The starting design is a 67-residue minibinder of three helices, set against a DUF2513 domain-containing protein from Veillonella. The target sequence may represent just one domain of that protein.

Target: MKRDLDLIRDILLIIEEKSAPSVPLSISAFKDLDTTPETFFFHLQLLDDAGYIDAQIIEGCMGHFACQIFRLTNDGCDYLDSVRDSKIYSSIKQKLGSLFYSVPLDVIKQVGTSIILSKLNF

Starting binder: MSEEERRIIKMMQGLTPEEAIKKSKEGIKELEKAEAKSEEGRKKKERMLRQYKHILKNAQDYLEWAQ

The binder's third helix supplies much of the contact. Its H54 and N58 lie by the target's S26, while its Y62 and W65 cover a largely hydrophobic patch that includes the target's I27, P37, F41 and F65. Binder residues P17, A20 and A59 also gather around F65. The loop after the first helix makes backbone hydrogen bonds to the target's E59 and C61, and the binder's M1 rests against the target's Q56 and F70.

All the structures and binding outcomes here come from computation, and none has been measured. Each variant is made from the best design so far, called the baseline, and compared with it. Edits always refer to binder residues.

## Variant 1: Q13E and Y62H

With Q13E in the loop and Y62H in the third helix, the modelled interface deteriorates. The tyrosine touches the target's P37, F41 and F65, whereas histidine keeps only F65. Position 13 makes little contact either way. A smaller, more polar ring probably covers the hydrophobic patch less well, though the new charge at 13 may contribute. Neither edit is kept.

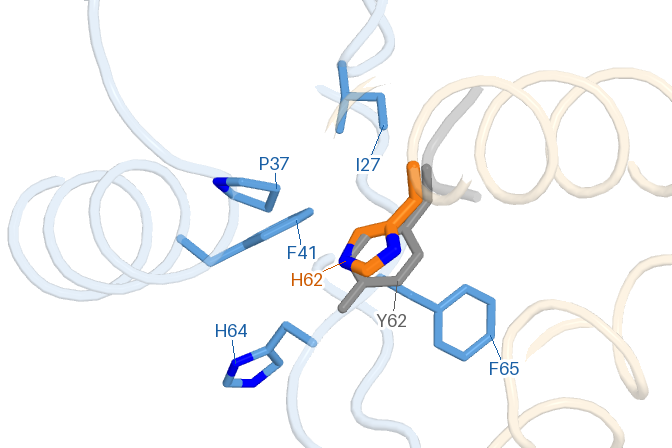
Y62H beside the target's I27, P37, F41, H64 and F65, with the old side chain gray, the new one orange and target residues blue. The close-ups each come from a single predicted structure, whose polar contacts are dashed; a bond that most other predictions lack is treated as absent in the text.

## Variant 2: L15H

The loop edit L15H improves the modelled interface. Histidine makes the same backbone hydrogen bond to the target's C61 as leucine, and elsewhere the binder's I9 gains contact with the target's I58. A more polar residue may suit this loop, but the local contacts do not explain the gain. L15H enters the baseline.

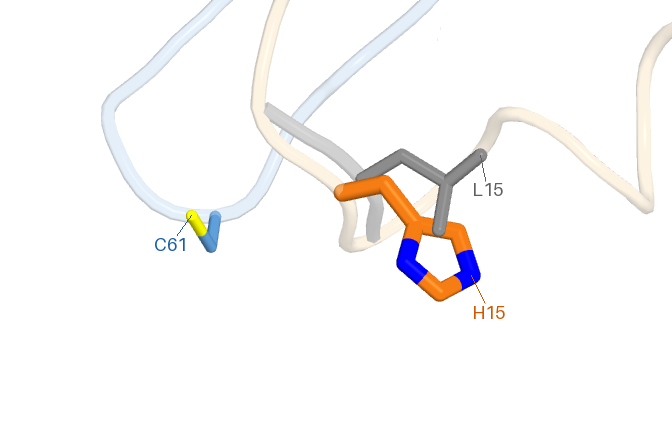
L15H with the target's C61.

## Variant 3: I9L and N58W

Pairing I9L in the first helix with N58W in the third makes the modelled interface deteriorate sharply. Leucine keeps isoleucine's contacts with the target's Q56 and I58. Tryptophan trades asparagine's hydrogen bond to the target's C67 backbone for one to L25, and reaches I27, F40 and F41.

Meanwhile, the binder's H54 loses its bond to the target's P24, and H15 its bond to C61. The bulky ring may be pushing the surfaces out of their earlier fit, despite touching more of the target. The baseline stays.

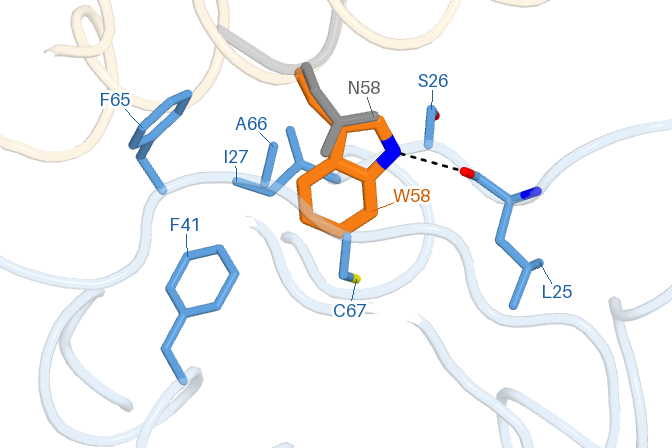
N58W among the target's L25, S26, I27, F41, F65, A66 and C67.

## Variant 4: Q13S and T16V

The modelled interface deteriorates markedly under the loop edits Q13S and T16V. Old and new residues alike only graze the target, near its E59 and C61, while the binder's H54 loses hydrogen bonds to the target's P24 and Q68 and gains one to C67. Threonine often caps the start of a helix, which valine cannot do, so the second helix may suffer. The contacts give no clear cause, and both edits are dropped.

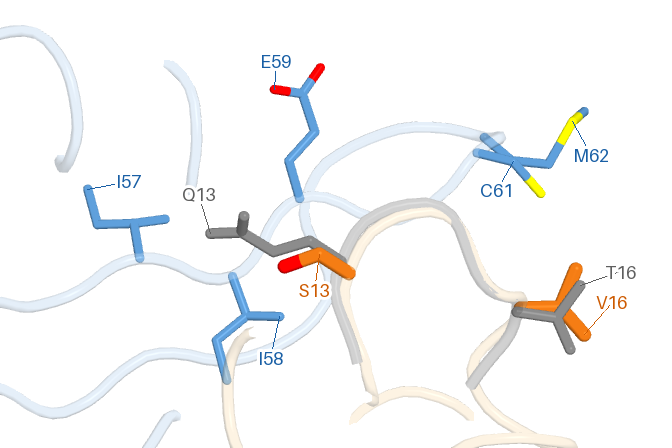
Q13S and T16V near the target's I57, I58, E59, C61 and M62.

## Variant 5: N58A and A59V

Next come N58A and A59V, neighbours in the third helix, and the modelled interface improves. Alanine gives up asparagine's hydrogen bond to the target's C67 and only brushes the surface. Valine keeps the contact with the target's F65, using a larger hydrophobic side chain.

The binder's M12 and Q13 now lie against the target's I58, and Q13 bonds to the I57 backbone, although H15 and H54 lose their bonds to C61 and P24. Less bulk at 58 and a little more at 59 may let the binder settle better. The edits cannot be credited separately, and both carry forward.

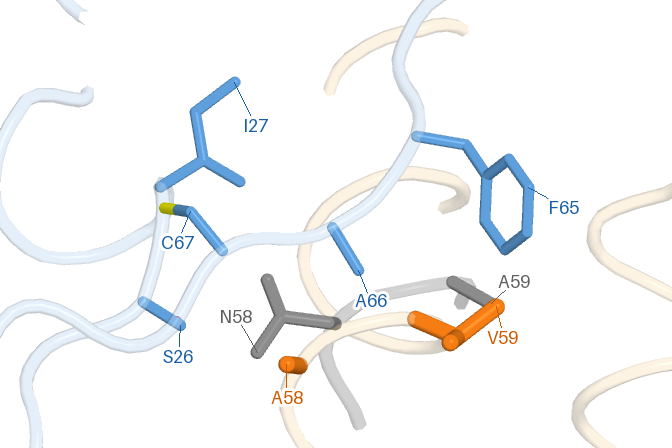
N58A and A59V with the target's S26, I27, F65, A66 and C67.

## Variant 6: M12F and Y62F

Introducing M12F in the first helix and Y62F in the third causes a large deterioration in the modelled interface. Position 12 still meets the target's I58. Without its hydroxyl, the ring at 62 keeps the target's F41 and F65 but exchanges P37 for I27, and the binder's W65 loses the target's F30 and K31. Either edit could be shifting the helix across this patch, and neither is retained.

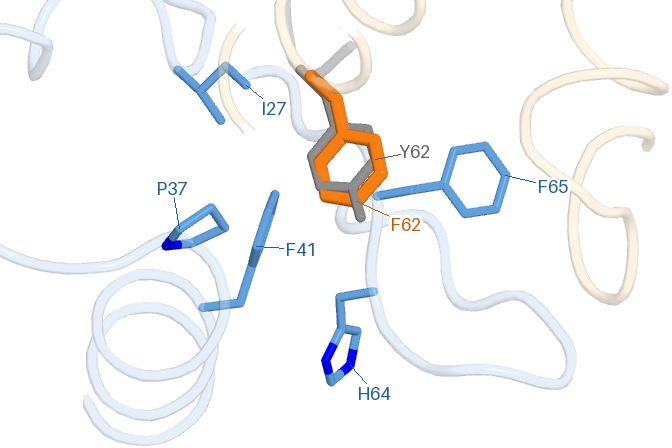
Y62F with the target's I27, P37, F41, H64 and F65.

## Variant 7: I55Q and K57E

After I55Q and K57E, both in the third helix, the modelled interface deteriorates badly. Isoleucine sits at the edge of the target's I58 and Q68, while glutamine finds no consistent partner. Position 57 stays loosely near the target's S28.

Farther off, the binder's M1 and I9 lose the target's Q56, and Q13 loses its bond to I57. I55 may help hold the binder's helices in place, though the charge reversal at 57 could also matter. The baseline is unchanged.

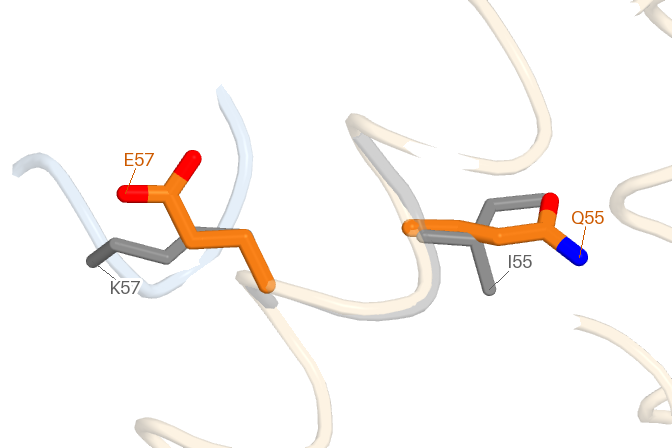
I55Q and K57E, with the old binder laid onto the new pose and no target residue close enough to draw.

## Variant 8: Q13I and W65Y

With Q13I in the loop and W65Y near the end of the third helix, the modelled interface deteriorates steeply and the binder takes a different pose. Q13's hydrogen bonds to the target's I57 and E59 backbone disappear, and isoleucine ends up at the target's S22. Tryptophan spans the target's I27, F30, K31, T35, T36 and P37, yet tyrosine holds no lasting contact. Either loss could dislodge the binder, and both edits are discarded.

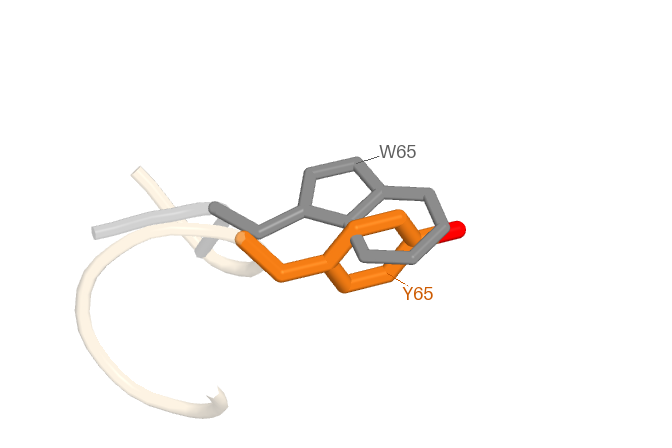
W65Y, with the old binder laid onto the new pose and no target residue near enough to show.

## Variant 9: W65I

On its own, W65I makes the modelled interface deteriorate severely. The pose changes again, and isoleucine keeps none of tryptophan's contacts. This single edit shows that W65 matters independently of position 13. Its broad, flat ring probably anchors the helix in a way that a short hydrophobic side chain cannot. W65 stays.

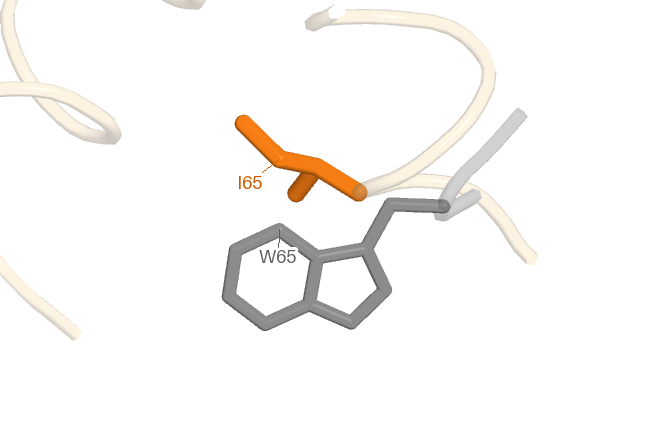
W65I, with the old binder laid onto the new pose and no target residue within drawing range.

## Variant 10: H15V and A66Y

Combining H15V in the loop with A66Y at the tip of the third helix brings a strong deterioration of the modelled interface. Valine, like histidine, only skims the target's G60, C61 and F65. Tyrosine presses against the target's P37, which alanine merely brushes, and hydrogen-bonds to E38. These added contacts do not explain the decline. Valine's branching close to the backbone may strain the loop, but neither edit is isolated, and neither is kept.

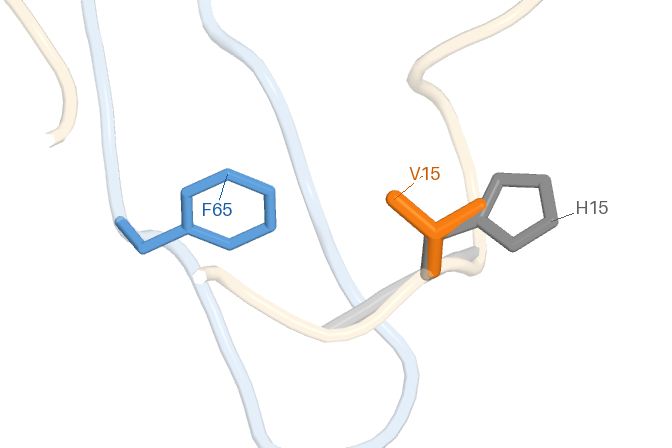
H15V beside the target's F65.

## Variant 11: I9V and A66L

The modelled interface improves with I9V in the first helix and A66L in the third. The shorter valine contacts the target's I58 in place of Q56, pairing two hydrophobic side chains. Leucine, like alanine, only grazes the target's P37, and the binder's W65 loses T36. A better fit at position 9 is plausible, but leucine may share in the gain. Both edits join the baseline.

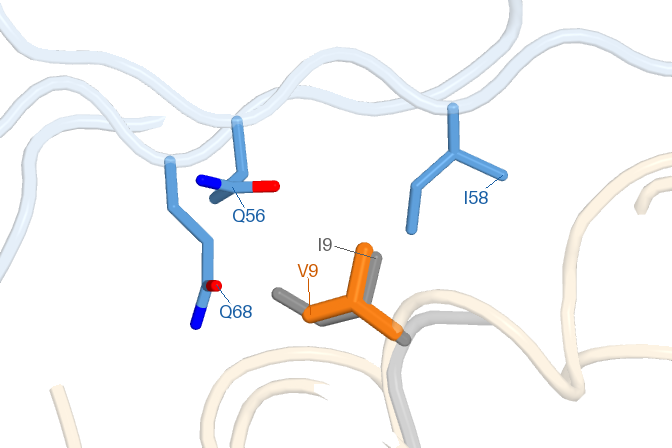
I9V with the target's Q56, I58 and Q68.

## Variant 12: V59L and E64R

Making V59L and E64R in the third helix leaves the modelled interface greatly deteriorated. Leucine still meets the target's F65, while arginine loses glutamate's faint contact with the target's K31. Leucine might crowd F65, or a positive charge might be unwelcome near lysine, but the contacts settle neither idea. The baseline holds.

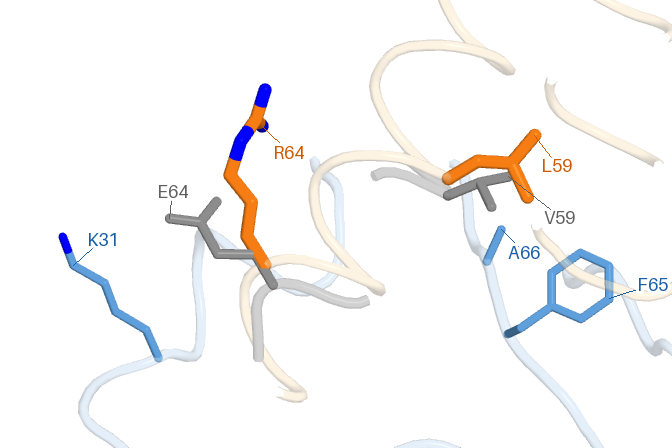
V59L and E64R with the target's K31, F65 and A66.

## Variant 13: H15F

Under the single loop edit H15F, the modelled interface deteriorates. Both rings make only glancing contact with the target's E59, G60, C61 and F65. The binder's V9 loses the target's I58, while its I55 gains it. Histidine has now outdone both leucine and phenylalanine, suggesting that this lightly engaged position prefers some polarity. H15 is retained.

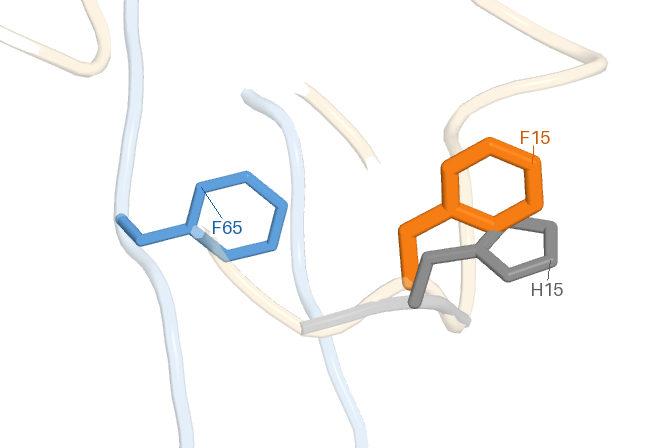
H15F next to the target's F65.

## Variant 14: D61G

D61G, in the third helix, makes the modelled interface deteriorate substantially. In the baseline, aspartate nestles against the target's S26 and S28 and hydrogen-bonds to both. Glycine has no side chain to do this, and new bonds from the binder's H54 to the target's P24 and Q68 do not compensate. The lost serine bonds are a likely cause, perhaps alongside glycine's tendency to loosen helices. D61 stays.

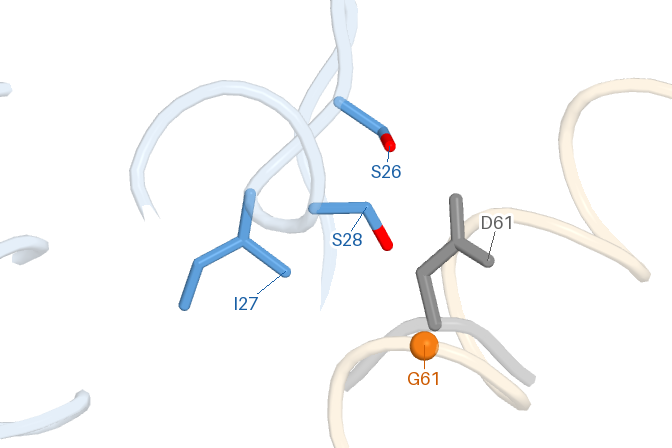
D61G with the target's S26, I27 and S28.

## Variant 15: Q13F and Y62W

When Q13F in the loop accompanies Y62W in the third helix, the modelled interface deteriorates drastically. The binder cannot be placed reliably, so there are no new contacts to interpret. Phenylalanine lacks the amide with which Q13 can bond to the target's backbone, and tryptophan may be too large for tyrosine's place among the target's P37, F41 and F65. Both edits are set aside.

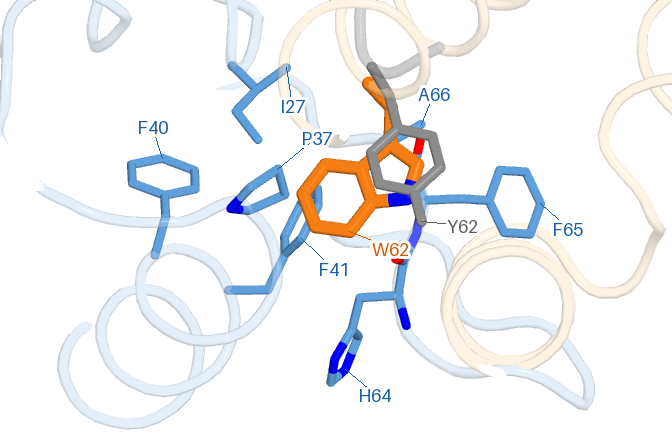
Y62W, with the variant laid onto the earlier design's pose, among the target's I27, P37, F40, F41, H64, F65 and A66.

## Variant 16: M1L and P17K

With M1L at the N-terminus and P17K at the start of the second helix, the modelled interface deteriorates heavily, and the binder's position is again uncertain. In the baseline, methionine lies against the target's Q56 and F70, and proline against its F65. Lysine would replace a rigid nonpolar ring with a flexible charged chain, a plausible liability, though M1L may also contribute. Neither edit is adopted.

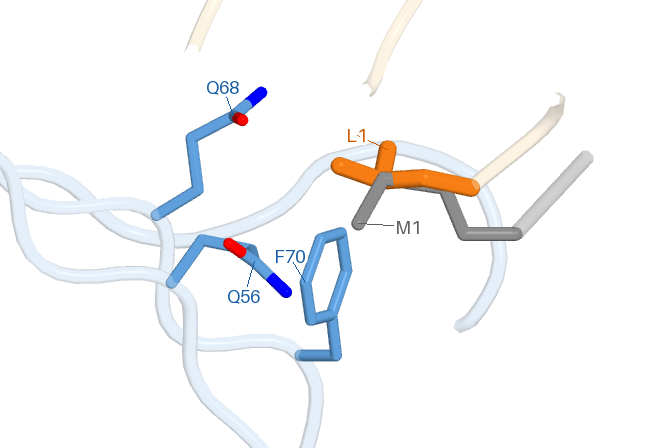
M1L with the target's Q56, Q68 and F70.

## What this target wants

The best design is variant 11, carrying I9V, L15H, N58A, A59V and A66L. Its modelled interface is confidently placed and much improved over the start.

Final binder: MSEEERRIVKMMQGHTPEEAIKKSKEGIKELEKAEAKSEEGRKKKERMLRQYKHILKAVQDYLEWLQ

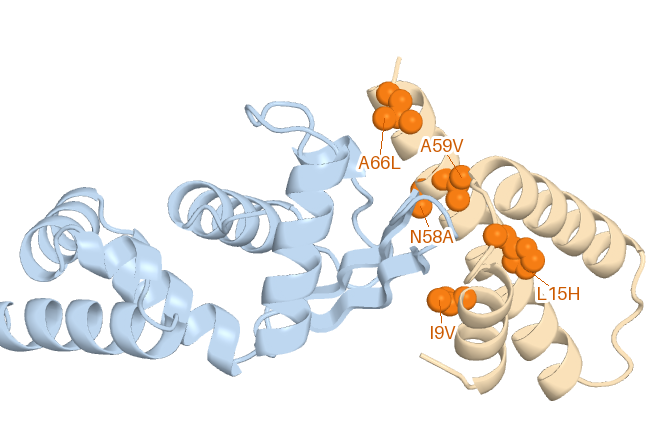
The whole final complex, with the target pale blue, the binder pale orange and side chains that differ from the start as orange spheres.

The predictions favor a third helix with a broad aromatic anchor, W65, spanning the target's I27, F30, K31, T35 and P37, and a short polar D61 bonding to the target's S26 and S28. In the binder's loop, they favor histidine at 15. Single edits support all three choices.

Paired edits give less certain support for tyrosine at 62 against the target's P37, F41 and F65, and for a small residue at 58 beside valine at 59. They also favor compact nonpolar residues such as P17 around the target's F65, V9 and M12 against its I58, and Q13 bonding to its I57 and E59 backbone.

The changes to avoid, by these predictions, are shrinking W65, stripping D61 of its side chain, making position 15 more hydrophobic and, more tentatively, adding bulk at 58 or swapping the ring at 62. On this target, extra contacts alone do not make a better modelled interface.